Antibody Fv mutants against an acylphosphatase

A glutamate set among arginines marks this site on an acylphosphatase from Actinomycetota. It lies on a face of strands that has an acidic edge and a helix alongside. Every structure and binding effect here is a computed estimate, presumably reasonable but never measured.

Target: MAVRRRVLVSGRVQGVFFREACRRRAEGEGVAGAIRNLPDGRVEASFEGDPDAVRRLVVWCRSGPPSATVEELEEIEEDPIGETGFRVL

Starting Fv: VH: EVQLVESGGGLVQPGGSLRLSCAASGFSLSSKGIHWVRQAPGKGLEWVASISLFLEFKSYADSVKGRFTISADTSKNTAYLQMNSLRAEDTAVYYCARKTTIRLSKDEYKYQFYWGQGTLVTVSS VL: DIQMTQSPSSLSASVGDRVTITCRASQSFSYIVAWYQQKPGKAPKLLIYSNTNLQSGVPSRFSGSRSGTDFTLTISSLQPEDFATYYCQQHRFGIWTFGQGTKVEIK

Structure prediction before any mutation:
């Protein structure tokens, strides 16, 4: 059964290859969704797919790529929407 | 409607044990986290522990590590705080609480905090 | 570890007074704070979330602000029902940190 999670990542998280690193991991896990920079400096991602794969991606976002400094992560449960593929926006 | 109801408080001798319960309604614990916060008589609020079932994380304040264990039973939608090796300084009202992040619009989010009414634990000989 | 240093620990004020309570975070990356009101025998009640946002049903005389690592709760015109203890609270990675509390008493 698929799950969907939206995350908000705070800290030094833009301009550090966060979105591309996340895309590669999501594709490797077969997780659908999207990731974008927010105007307020946060990174926002949605993940949809296998519960364990989604969990691993959300846990990864607490650290991000080596050049990021993650200070906080907020998580929102959403209903699955049948999304396919993972996009950088 | 979200509700949290604590139970299991009472009088216990030092070194004893109690298990507190936090019955949740209006949301599923399997998808959300729960916090325990305590308040000693006449004192301020102290965070004690939290659990996220989805992320499979548990966290504890240094003052209770090794003595307290947080857990949940999703079939009963209830979180627990097992308190062992109790000390006089553990005397407090224990609240369960929950933070929820709500999406208001494409770029706008807000937080909600829900608290139970509290249950009193008294550790005294 | 983030500490929230709240001041003052208590204050006496009259109805109609402007009241200001401050919390200082020990580290510069703490960016979100909630403010609570608590009356004796009751659970804390949320007033302000995310530093400045007024919770639904909370009177507009309450406001929150941030300057660097200083976070402020202001009551523009104190009312009789506002005599209570106030707490700031920061949350990060599932850990919550509370200020020591400020008791607001009637003069």

Numbering is sequential along each chain. Binder residues are marked VH or VL, and unmarked residues belong to the target. Each mutant is made from the working design, the best so far, and compared with it.

1. VH Tyr109His + VL Arg92Phe is predicted to reduce affinity sharply. VH His109 keeps the hydrogen bond to Glu44 but gives up the tyrosine's packing against Arg6, Leu8 and Ile76. VL Phe92 still rests on Glu71 but cannot donate arginine's hydrogen bond to its backbone. Either loss could contribute.

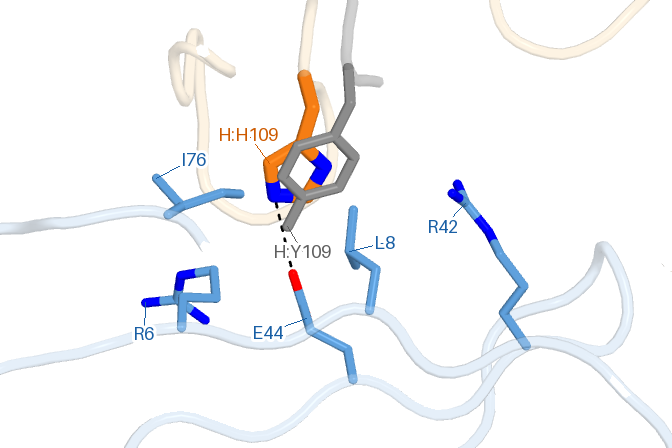
VH Tyr109His near Arg6, Leu8, Glu44 and Ile76, with the old side chain gray, the new one orange and target residues blue. The close-ups each come from a single predicted structure, whose polar contacts are dashed; some don't hold up in repeat predictions, and the text doesn't count them.

2. Should the binder carry VH Phe54Tyr + VL Tyr31Ile, its predicted affinity falls. VH Tyr54 stays against Arg5 and Arg55 but trades Val54 and Glu75 for Val58. VL Ile31, with neither ring nor hydroxyl, loses the packing and hydrogen bond at Ser10. A new salt bridge from VH Lys32 to Glu75 apparently does not compensate.

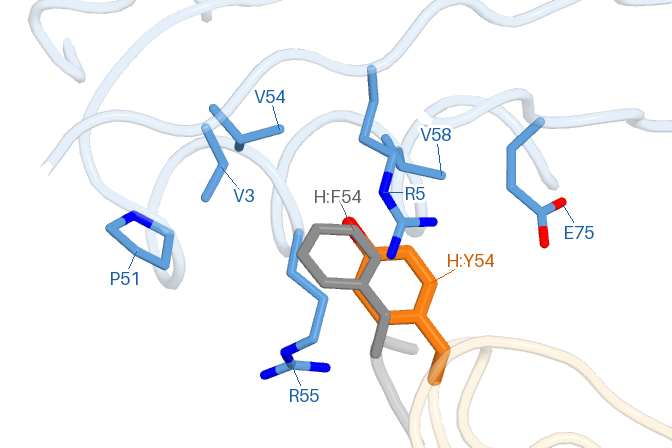
VH Phe54Tyr near Arg5, Val54, Arg55, Val58 and Glu75.

3. Following VH Leu55Phe + VL Phe29Met, the modelled complex is less stable. VH Phe55 reaches beyond Val58 to Val59, Arg62 and Glu75, but VH Phe54 leaves Val54 and VH Phe57 leaves Val59, so the larger ring may crowd its neighbors. VL Met29 only grazes Glu71, where the phenylalanine packs.

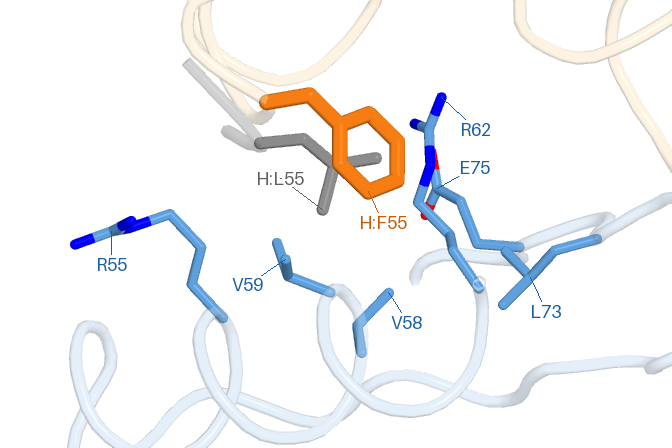
VH Leu55Phe near Val58, Val59, Arg62 and Glu75.

4. The binder with VH Arg103His + VL Arg92Glu is a much weaker predicted hit, and its pose shifts. VH Arg103 bridges to Glu44 despite nearby Arg6 and Arg36, whereas the shorter histidine ends up at Arg4, Glu78 and Ile81. VL Glu92 abandons Glu71 and pairs with Arg42, at the price of sitting near the like charge of Glu74.

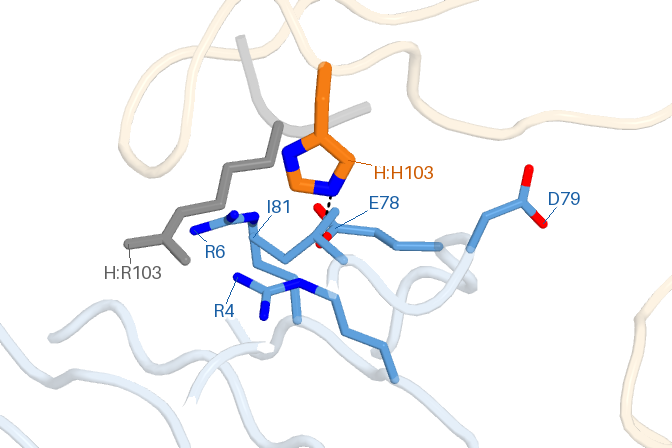
VH Arg103His near Arg4, Glu78 and Ile81, with the old binder laid onto the new pose.

5. For VH Ser31Ala + VH Thr101Tyr, the computed verdict is neutral. VH Ala31 touches Glu77 without serine's hydrogen bond. VH Tyr101 drops threonine's bond to Glu74, but packs against Leu8, Glu74 and Ile76 and bonds to Arg42. Gains and losses may cancel, and the working design remains the starting Fv.

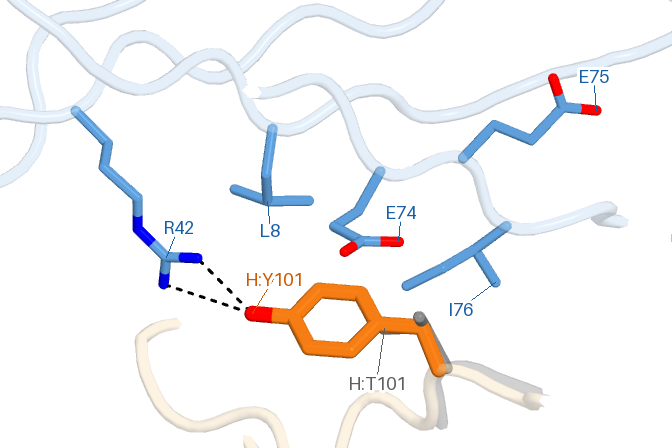
VH Thr101Tyr near Leu8, Arg42, Glu74 and Ile76.

6. Introduced into the binder, VH Leu55Lys + VL Phe29Tyr severely compromises predicted affinity. Leucine covers Val58 on the helix, while lysine finds no lasting contact, and VH Phe54 slips off Arg5 and Val54. A positive charge plausibly suits this arginine-flanked nonpolar patch poorly. VL Tyr29 also loses most of the contact with Glu71.

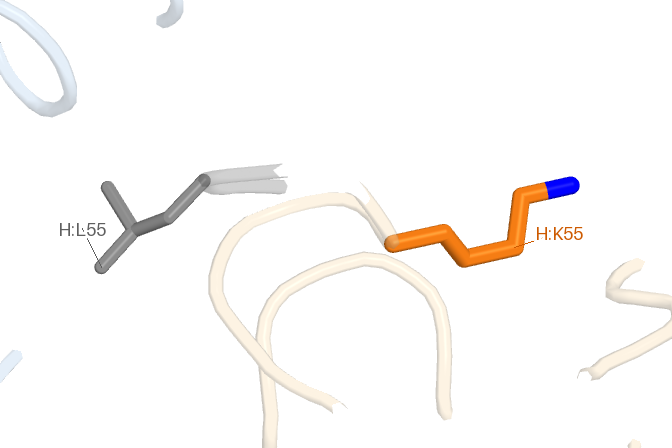
VH Leu55Lys, with the old binder laid onto the new pose and no target residue close enough to draw.

7. VH Thr101Ile + VL Phe29Ile is predicted to preserve affinity. VH Ile101 replaces the hydrogen bond to Glu74 with packing against it and keeps Ile76, so a hydroxyl seems dispensable here. VL Ile29 lies against Glu71 as the ring does. Neither swap is carried forward from this mutant.

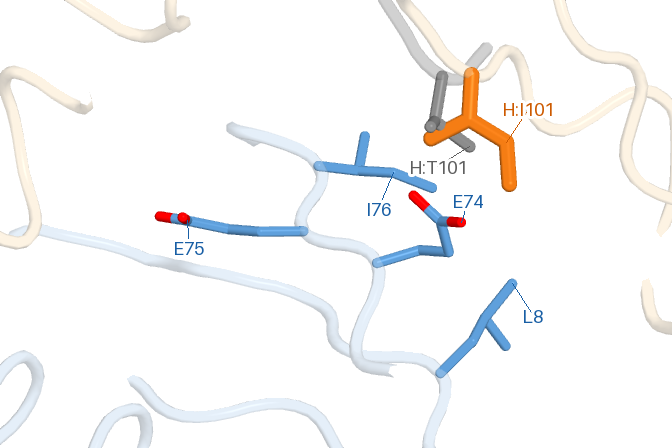
VH Thr101Ile near Glu74 and Ile76.

8. With VH Phe54Tyr + VL His91Asn, expected affinity drops. VL Asn91 gains a hydrogen bond to Glu72, which histidine only brushes. VH Tyr54 again exchanges Val54 and Glu75 for Val58, and VH Phe57 again loses Val59. The repeat suggests that the added hydroxyl unsettles this loop on the helix, although the swap is never tested alone.

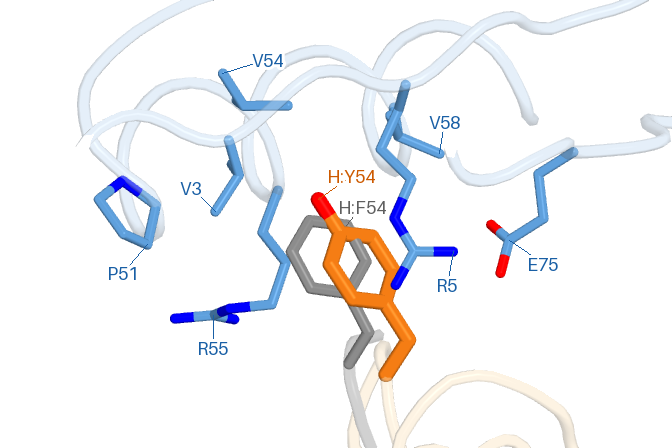
VH Phe54Tyr beside Arg5, Val54, Arg55 and Val58.

9. After VH Gly33Ser + VH Thr101Ile, the complex is predicted to be more stable. VH Ile101 packs against Glu74 and Ile76 as in mutant 7. VH Ser33, like the glycine, makes no persistent target contact, but may act through its loop: VH Lys32 now forms a salt bridge with Glu77 as VH Ser31 lets go. VH Tyr111 also gains a hydrogen bond to Glu74. Both swaps enter the working design.

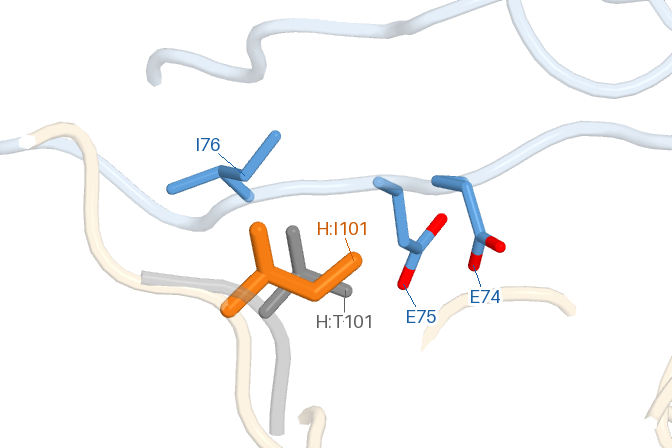
VH Thr101Ile beside Glu74, Glu75 and Ile76.

10. VH Ile101Met + VL Phe93Tyr makes a weaker hit in the prediction. VH Met101 adds Leu8 to the isoleucine's partners. VL Tyr93 adds hydrogen bonds to the backbone of Arg62 and Val70 but stops packing on Glu71. Elsewhere, VH Tyr111 loses a bond to Arg42, and VL Ser30 a backbone bond to Glu71. Those losses may outweigh the additions.

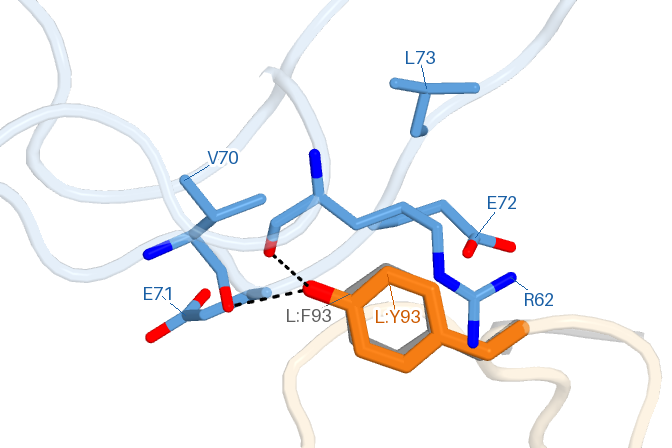
VL Phe93Tyr near Arg62, Val70, Glu71 and Glu72.

11. Looking at VH Arg103Trp + VL Ser30Arg, the modelled verdict is strongly unfavorable. Tryptophan keeps the packing on Arg6 and removes the like-charge pairings, but forfeits the Glu44 salt bridge. VH Tyr109 also comes away from Arg6 and Ile76. VL Arg30 keeps the backbone bond to Glu71 while replacing serine's side-chain bond with packing. Together with mutant 4, this suggests that reaching Glu44 is worth the nearby repulsion.

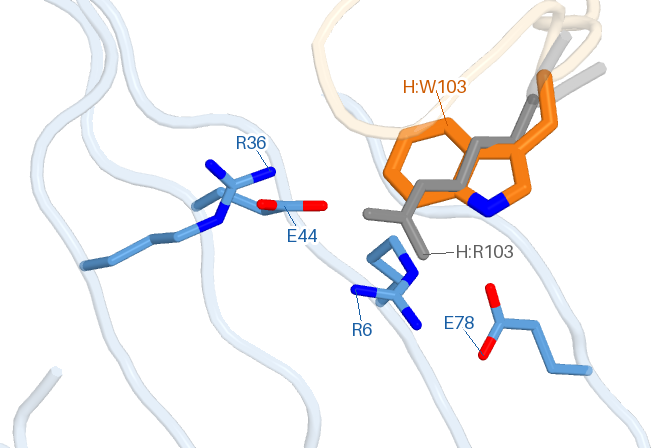
VH Arg103Trp near Arg6, Arg36 and Glu44.

12. Introducing VH Ser52Asn + VH Glu56Arg improves computed affinity. VH Asn52 hydrogen-bonds to Glu75, where the shorter serine has no steady contact, and VH Leu55 now packs there too. VH Arg56 gives up glutamate's salt bridge to Arg55 for one to Asp52, still lying against Arg55 despite their shared charge. The credit cannot be divided, and both swaps join the working design.

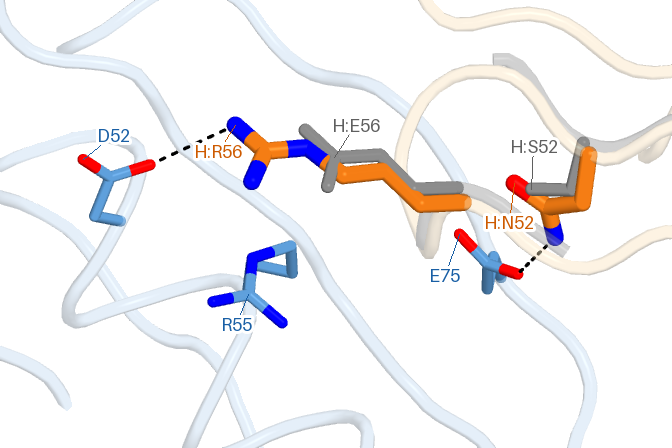
VH Ser52Asn and VH Glu56Arg near Asp52, Arg55 and Glu75.

13. VH Phe57Tyr + VL Ser30His is expected to leave affinity about where it is. VH Tyr57 keeps Arg62 but loses Val59. VL His30 retains the backbone bond to Glu71 and trades serine's side-chain bond for packing on Gly11. These exchanges appear to balance, and the working design is unchanged.

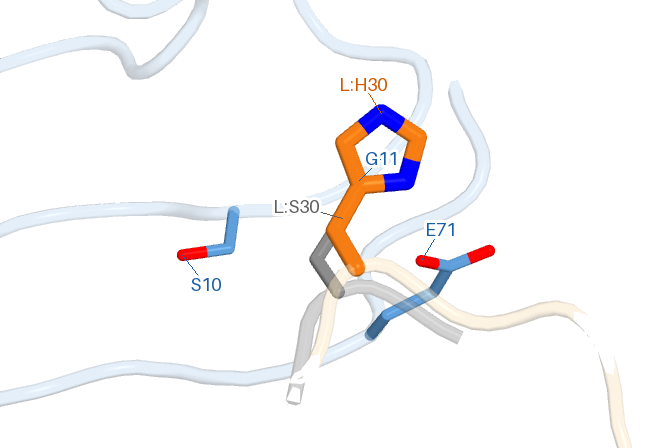
VL Ser30His near Ser10, Gly11 and Glu71.

14. Should the binder carry VH Lys32Pro + VH Lys99Ile, its modelled affinity declines. The lysines form salt bridges with Glu77 and Glu74, respectively. VH Pro32 offers only packing on Glu75, and VH Ile99 has no stable partner. Taking positive charge away from the acidic edge is the likely cost.

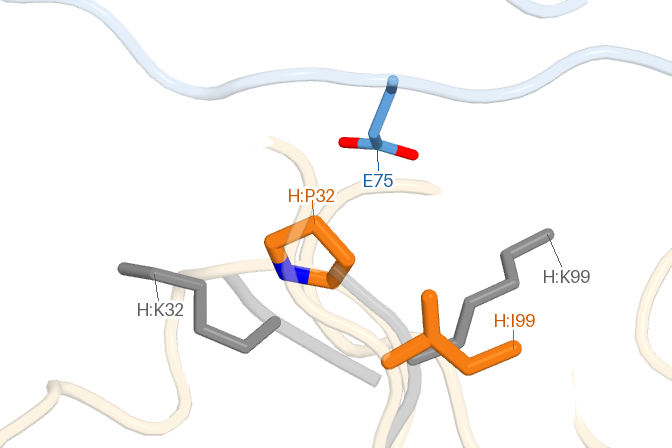
VH Lys32Pro and VH Lys99Ile with Glu75, the old binder laid onto the new pose.

15. Following VH Phe54His + VH Tyr109Arg, the predicted complex is far less stable. VH His54 keeps Arg5 and bonds to Glu75, but loses Val3, Val54 and Arg55, while VH Asn52 loses its own bond to Glu75. VH Arg109 keeps Leu8 and forms a salt bridge with Glu44, yet leaves Arg6 and Ile76 and sits near the positive Arg36 and Arg42. As in mutant 1, holding Glu44 does not seem to replace the tyrosine's broad packing.

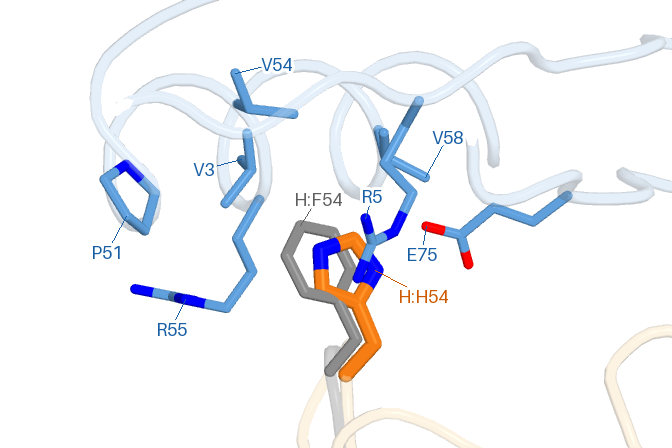
VH Phe54His near Val3, Arg5, Val54, Arg55 and Glu75.

The best design overall is mutant 12, carrying VH Gly33Ser + VH Ser52Asn + VH Glu56Arg + VH Thr101Ile. It is predicted to bind far better than the starting Fv, and its interface is modelled with confidence.

Final Fv: VH: EVQLVESGGGLVQPGGSLRLSCAASGFSLSSKSIHWVRQAPGKGLEWVASINLFLRFKSYADSVKGRFTISADTSKNTAYLQMNSLRAEDTAVYYCARKTIIRLSKDEYKYQFYWGQGTLVTVSS VL: DIQMTQSPSSLSASVGDRVTITCRASQSFSYIVAWYQQKPGKAPKLLIYSNTNLQSGVPSRFSGSRSGTDFTLTISSLQPEDFATYYCQQHRFGIWTFGQGTKVEIK

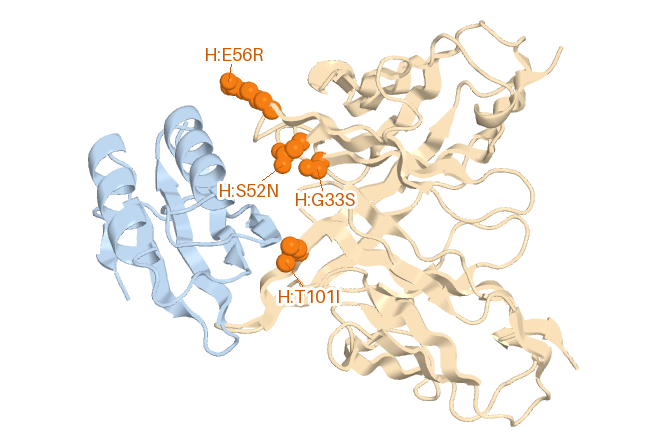
The final complex, with the target pale blue, the binder pale orange and side chains that differ from the start as orange spheres.

Because the swaps come in pairs, what this target wants at any one position is an inference. On the strands, the predictions favor VH Arg103 and VH Tyr109 converging on Glu44, one supplying a long positive side chain and the other a hydroxyl on a ring that covers Arg6, Leu8 and Ile76. Every mutant replacing either fares much worse. The acidic edge suits cations and hydrogen-bond donors: VH Lys32 at Glu77, VH Lys99 at Glu74, VH Asn52 at Glu75 and VL Arg92 at the Glu71 backbone. VH position 101 is more tolerant, with isoleucine favored alongside VH Ser33.

Along the helix, the predictions favor nonpolar packing from VH Phe54, VH Leu55 and VH Phe57, with VH Arg56 reaching Asp52 and VL Phe93 spanning Arg62 and the stretch from Val70 to Glu72. They argue against polar rings at VH position 54, added bulk or positive charge at VH position 55, stripping the lysines from the acidic edge, and gaining new contacts by dislodging established ones.